Side-chain substitutions in a minibinder against a nuclear transport factor 2 family protein

The target is a nuclear transport factor 2 family protein from a Dehalococcoidia bacterium.

Target sequence: MGVKPPTLEEHLEIEAIKQLRVLYSQLFDGLRTDEMAMLFTEDAVCEFSDDLPYGDWVGRDEIREQYRKVAGNASRPFSFMHATTNGWVQLTGPDSATGSWFLLDLGLGDNPNPVGLLGVYNDVYKKVDGEWFIHRTRIDHIWTQGSAGGG

Starting binder sequence: GLSPDQIRRLSESLLSRAREALDAADPDDPPATQELRSAVRPATNFFQRNPVSPELQARLARYRPRYERFLRELAASQ

Co-folded model of the target and the binder:
Amino acid sequence: MGVKPPTLEEHLEIEAIKQLRVLYSQLFDGLRTDEMAMLFTEDAVCEFSDDLPYGDWVGRDEIREQYRKVAGNASRPFSFMHATTNGWVQLTGPDSATGSWFLLDLGLGDNPNPVGLLGVYNDVYKKVDGEWFIHRTRIDHIWTQGSAGGG
Amino acid sequence: GLSPDQIRRLSESLLSRAREALDAADPDDPPATQELRSAVRPATNFFQRNPVSPELQARLARYRPRYERFLRELAASQ
């Protein structure tokens, strides 16, 4: 199985979706959670693997409230960073797409190792009125600092 | 909280996703199997914590026998 080069139109759609994911982290880490919530469709769902303490968030209003809670008492932007890499975006129709991304959750704190979590985002995107939104995202936990024995 | 109209719209969306995932479910297709699991858990949790209408609960009940059969076939294939 090889990688087929996209058409120019496909490339522009894929780039827009990649920007959507970049904005997700920039807005959350910058404590702009109300703007971040607008990256989701009205009926979007955020899912988390069972070993994370978050559960499922349904709808843009709940997603906004929950991201505010997760940001917690952060007093300044970028005291944590959700770095994403290795994005793999696939168009599944004219108004639909999927994506997979590696996540490094980096934090500032007393721990000398800032890497707190390694995870994978698995996303479904939807184009609504010419704009791309996150319609569903799932964060799967791979590794959390301090969970390994012999560490 | 959510308004009654918001609960109706979100419930409709969750049921639609669950139906599509159930229609596509195949024990021999790991992506389709994962999609079904991802569709069912949020819907179940949402309906447990919100006062959804009897009409919407009845629609969910139509999908339950198919979902339960899929789970049995999946367990047998492992």

All structures and binding outcomes described here are computed predictions, with no laboratory measurement behind them.

What does S13N do in the binder's first helix, where serine hydrogen-bonds to target D43 and rests against it? Predicted affinity is lower, so the starting design remains the parent sequence, the best so far and the basis for the next trial. The variant has no reliable bound arrangement. Asparagine can also form hydrogen bonds, but may be too large for this spot.

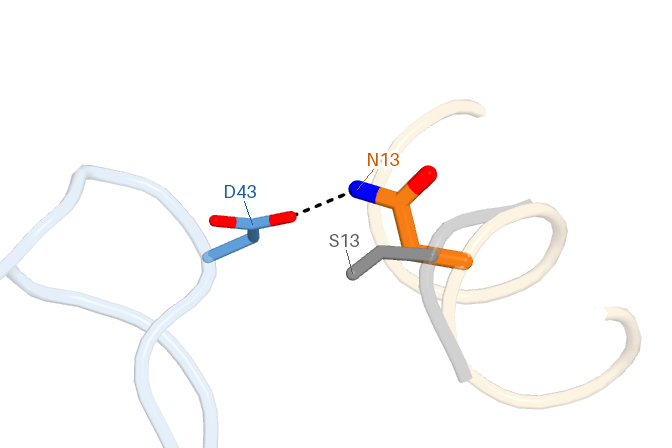
S13N beside target D43, with the old side chain in gray, the new one in orange and the target in blue. Only one of the repeated predictions is pictured each time, with dashes for its possible hydrogen bonds; the text follows the consensus of the predictions, so the two can differ.

In the second helix, binder S38 hydrogen-bonds to target E47, so what follows from S38G? The variant ranks lower and is set aside. Its placement on the target is uncertain, though losing the hydroxyl and loosening the helix with glycine are both plausible costs.

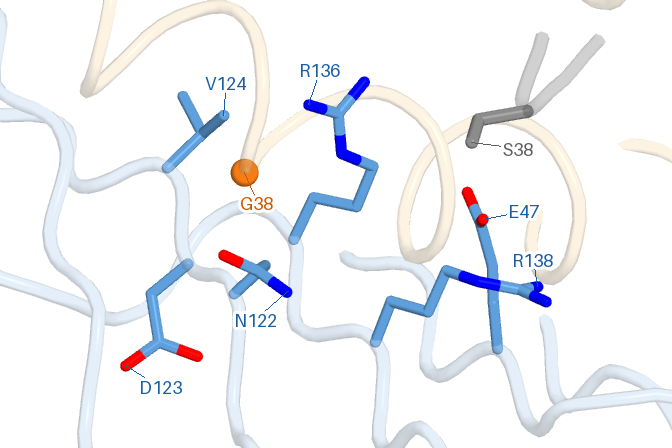
S38G laid onto the earlier design's pose, near target E47, R136 and R138.

How does S38H fare in place of that same serine and its bond to target E47? Predicted binding is improved, and S38H enters the parent sequence. Histidine hydrogen-bonds to target E47 and R138 and lies against both, suggesting that its longer reach is useful. Binder R17 also shifts, giving up a salt bridge to target E47 and leaving the like-charged R136 to bond with target H135 and the D43 backbone.

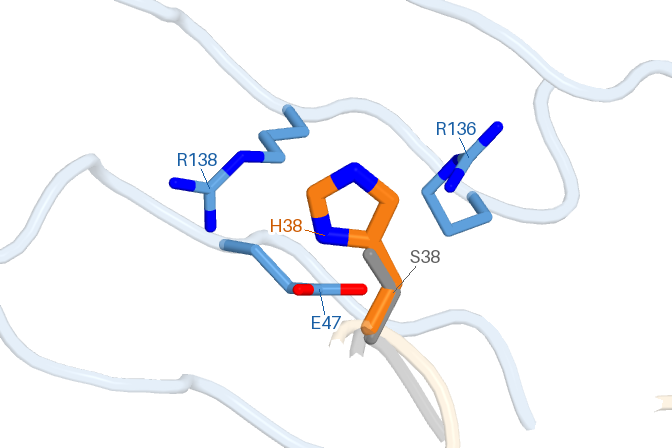
S38H with target E47, R136 and R138.

What happens with P42R, at a second-helix proline that sits against target V45, E47 and D56? This substitution is expected to reduce affinity greatly, and it is dropped. No dependable pose emerges. Despite the acidic neighbors, arginine may be too long for such close quarters.

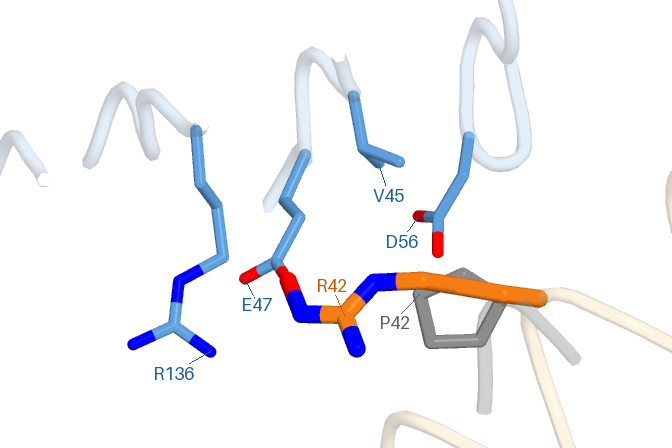
P42R among target V45, E47, D56 and R136.

Binder F46, a turn further along, leans on target V58; what is the effect of F46P? The design ranks far lower, so phenylalanine stays. The complex cannot be modelled with confidence, but proline probably both removes hydrophobic contact and distorts the helix.

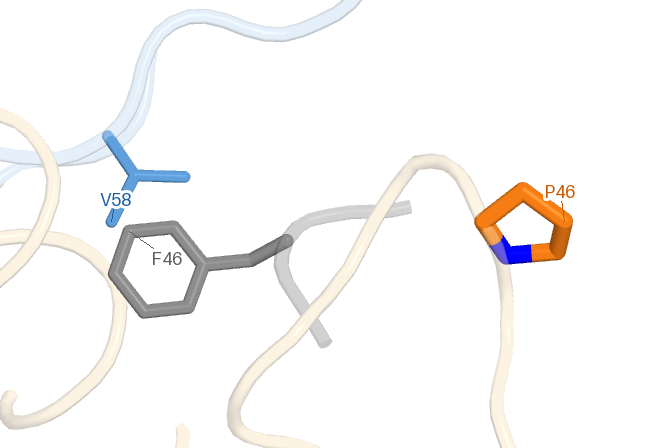
F46P superimposed on the earlier design's pose, beside target V58.

What about S13Y, which replaces the binder serine bonded to target D43? The predicted effect is strongly negative, and the parent sequence stands. No trustworthy contacts can be assigned. A likely explanation is that the ring cannot fit where serine approaches the target so closely.

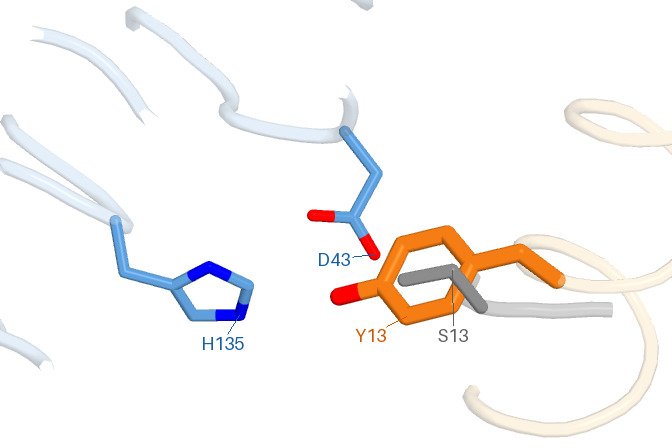
S13Y near target D43 and H135.

How does P42V compare with the proline nestled against target V45, E47 and D56? Predicted affinity is much higher, and P42V is carried forward with S38H. Valine touches the same target residues, while binder H38 loses its hydrogen bond to target E47, so the contacts do not explain the gain. Valine may preserve a compact nonpolar fit while restoring the helical backbone hydrogen bond that proline cannot donate.

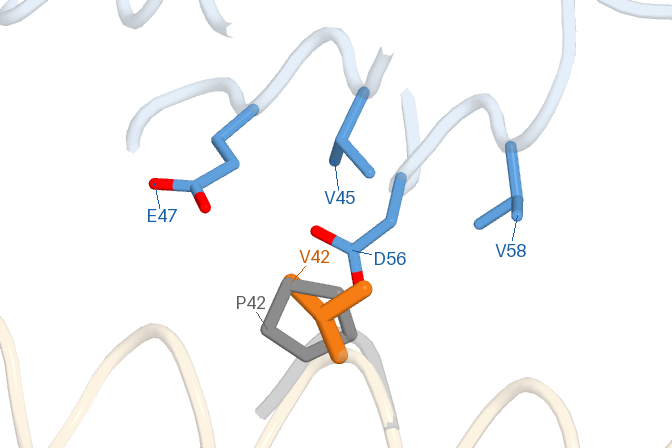
P42V with target V45, E47, D56 and V58.

What comes of F46L, exchanging the binder ring on target V58 for a branched side chain? Predicted binding is sharply reduced, and the substitution is discarded. The binding geometry is left unresolved. Since leucine is hydrophobic and suits helices, the result suggests that phenylalanine's size or flat shape matters here.

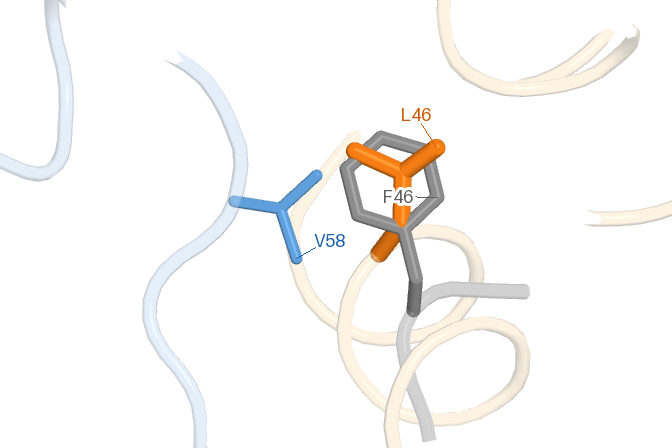
F46L next to target V58.

With H38 and V42 now in the binder, how does S13N behave at the serine bonded to target D43? It ranks far below the parent sequence, which keeps serine. Asparagine still touches target D43 and hydrogen-bonds to its backbone. Binder R17, however, loses its bonds to that backbone and to target H135, pairing with E47 near the target's positive R136. The larger residue may be displacing its neighbor from a better position.

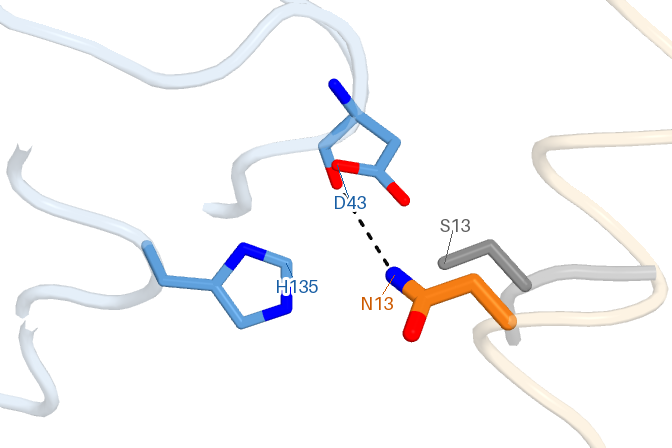
S13N with target D43 and H135.

Binder L14 in the first helix also contacts target V58, so what does L14F bring? Predicted affinity is far lower, and leucine is retained. The variant finds no convincing placement, perhaps because a rigid ring crowds a patch already shared with binder L10 and F46.

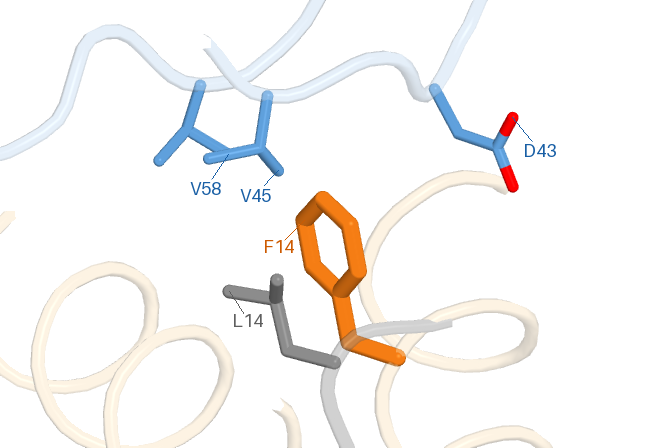
L14F near target D43, V45 and V58.

How does S13Y fare in the V42 background, again replacing the binder hydroxyl that bonds to target D43? Once more the predicted effect is strongly negative, and serine stays. The bound structure is again uncertain, consistent with a shortage of room whichever of the two residues occupies binder position 42.

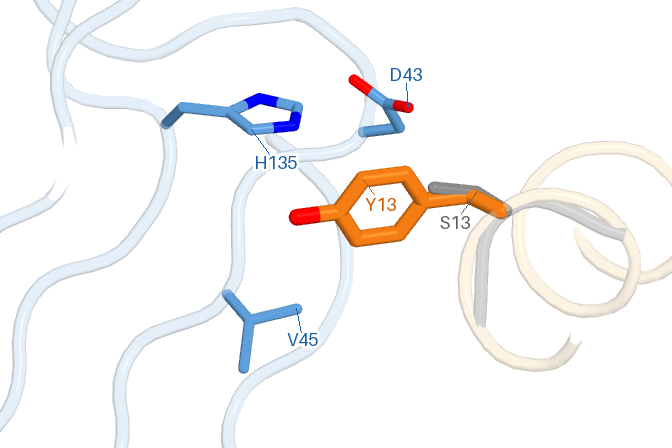
S13Y overlaid on the earlier design's pose, with target D43, V45 and H135.

What does H38Y do, given that the binder histidine now lies against target E47 and R138? It is expected to enhance affinity, and Y38 joins V42 in the parent sequence. Tyrosine keeps those contacts and reaches target F48 as well, while binder R41 regains a hydrogen bond to the F48 backbone. The broader ring probably covers this stretch of the target's sheet more fully.

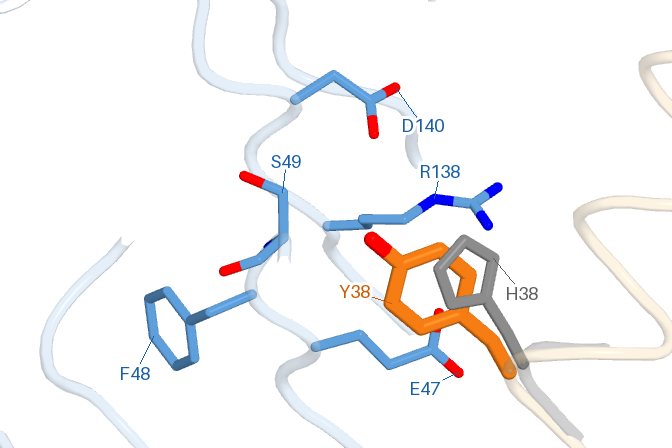
H38Y among target E47, F48, S49, R138 and D140.

Binder E35 in the second helix forms salt bridges with target R136 and R138; what results from E35W? The variant ranks much lower and is not kept. Its interface cannot be placed reliably. Tryptophan can stack against arginine, but that seems a poor exchange for a negative charge facing this basic patch.

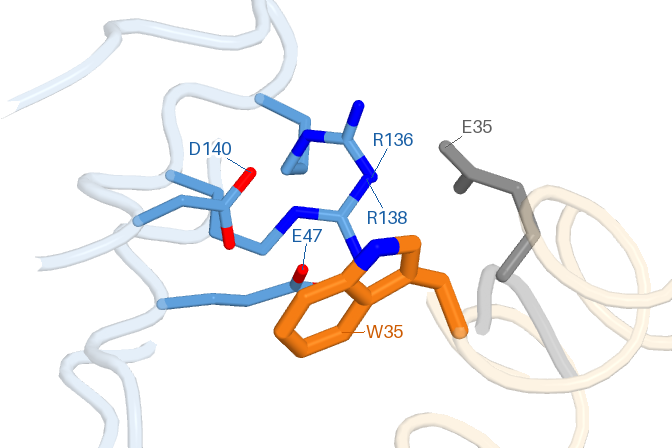
E35W laid onto the earlier design's pose, near target E47, R136, R138 and D140.

What is the effect of L10R, where the first-helix leucine fits against target D43, V58 and G59? Predicted binding is greatly reduced, so leucine remains. No clear binding mode appears. Although acidic residues lie nearby, the surface around target V58 and G59 probably suits a nonpolar side chain better than a long, charged one.

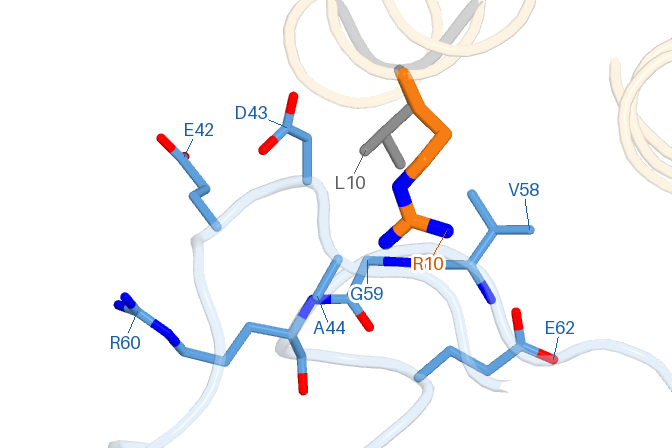
L10R superimposed on the earlier design's pose, with target E42, D43, V58, G59 and E62.

Binder Q34 in the second helix only grazes target R138, so what happens with Q34L? Predicted binding is essentially unchanged, and the parent sequence keeps glutamine. Leucine makes fuller contact with target R138, but this position may be too peripheral for that to count.

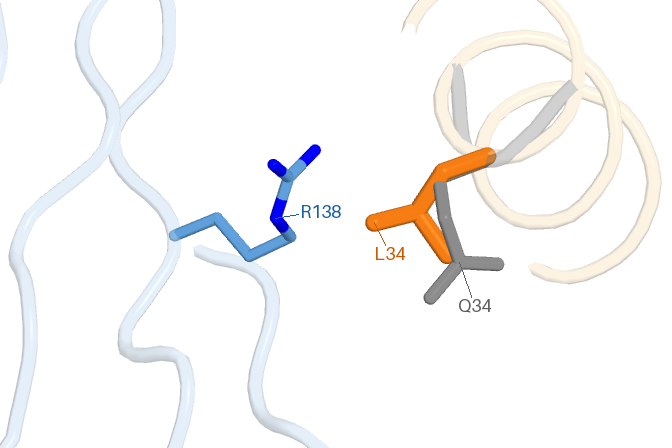
Q34L beside target R138.

How does S13T compare with the serine that touches and hydrogen-bonds to target D43? Predicted affinity is lower, and threonine is not adopted. It preserves both interactions, yet binder R17 loses its bonds to the target's D43 and H135 backbones and its contact with V45, settling by target E47 and the like-charged R136. Even an added methyl group appears enough to disturb the neighboring arginine.

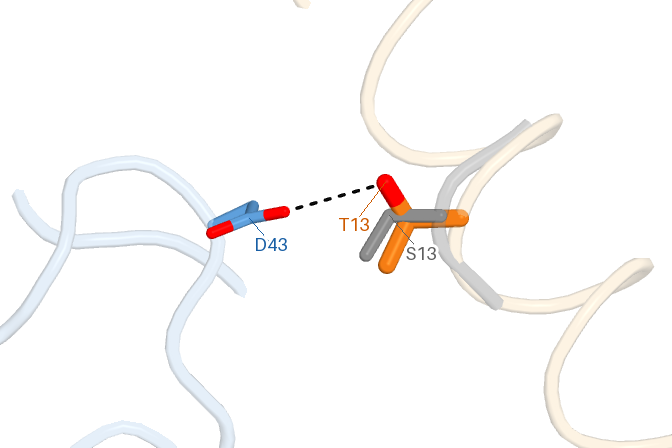
S13T with target D43.

What about R17K itself, at the first-helix arginine that hydrogen-bonds to the target's D43 and H135 backbones and H135 side chain, and rests on V45 and H135? The predicted effect is large and negative, so arginine stays. Lysine keeps the bond to target D43 and still touches H135, but lacks the H135 hydrogen bonds and the V45 contact. Its amine probably cannot span the partners that arginine's broad guanidinium group reaches.

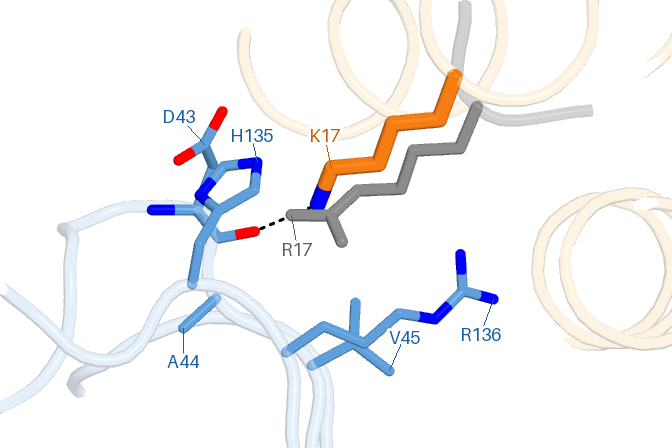
R17K among target D43, A44, V45, H135 and R136.

Binder R41 in the second helix pairs with target D50 and D56 and hydrogen-bonds to the F48 backbone; how does R41W fare? It is expected to reduce affinity substantially and is left out. The model gives no dependable complex, plausibly because a bulky neutral ring cannot replace salt bridges to this acidic loop.

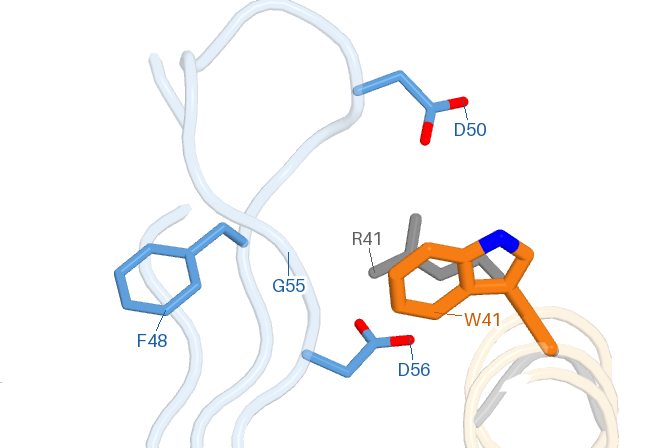
R41W overlaid on the earlier design's pose, near target F48, D50, G55 and D56.

What does R17Y do in place of the binder arginine that links target D43, V45 and H135? The design ranks far lower, leaving the parent sequence as it is. Where the variant would sit is unclear. Like lysine, tyrosine presumably cannot reproduce arginine's hydrogen-bond pattern, and it also lacks the positive charge.

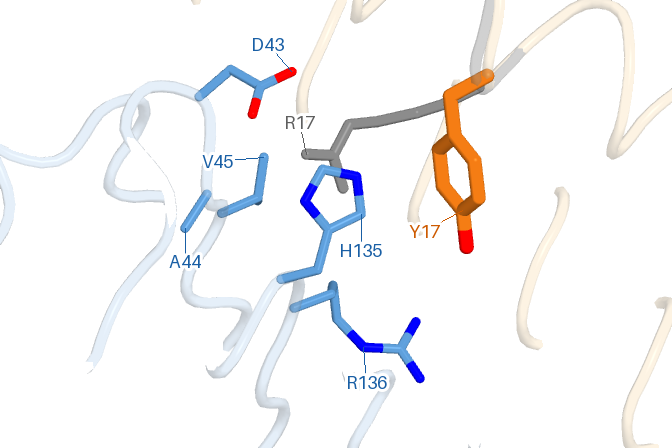
R17Y laid onto the earlier design's pose, with target D43, V45, H135 and R136.

Which design ranks highest overall? It is S38Y+P42V relative to the start, with tyrosine reached by way of histidine. It ranks far above the starting design, and its interface is predicted with confidence.

Final binder sequence: GLSPDQIRRLSESLLSRAREALDAADPDDPPATQELRYAVRVATNFFQRNPVSPELQARLARYRPRYERFLRELAASQ

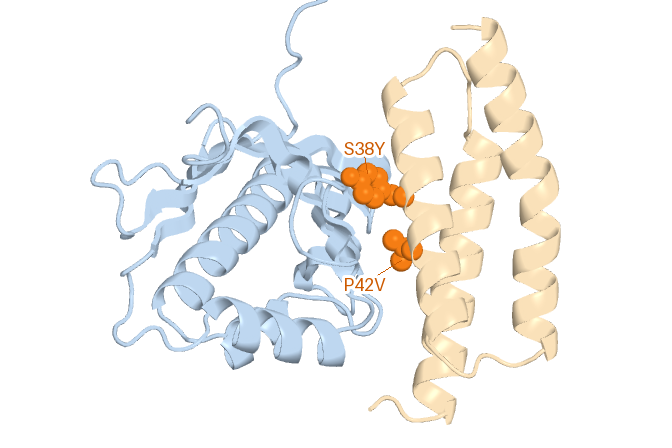
The whole final complex, with the target in pale blue, the binder in pale orange and the side chains that differ from the start as orange spheres.

What, then, does this target want from a binder? The predictions favor two helices that combine closely fitted nonpolar side chains with well-placed charges. At binder position 42 they favor compact valine against target V45, E47 and D56, the substitution with the largest predicted gain. At binder position 38 they favor a ring, tyrosine above histidine, lying across target E47, F48 and R138. Around target V58, the preferred binder residues are L10, L14 and F46, and shape appears to matter, since exchanging leucine and phenylalanine at either 14 or 46 ranks far lower.

Among the binder's polar positions, the predictions favor a small serine at 13 beside target D43, and arginine at 17 bonding to target H135 and the D43 backbone. They also favor glutamate at 35 facing target R136 and R138, and arginine at 41 facing target D50 and D56. Binder Q6, R9 and R49 make modelled contacts with target D61, E42 and E62 respectively, though no trial tests their importance, and added contact at binder position 34 brings no clear benefit.

The predictions disfavor anything larger than serine at binder position 13, arginine at 10 or 42, glycine at 38 and proline at 46. They also disfavor trading the charged residues at 17, 35 or 41 for aromatic ones, and at 17 even lysine, which keeps the charge, is expected to cost much of the affinity.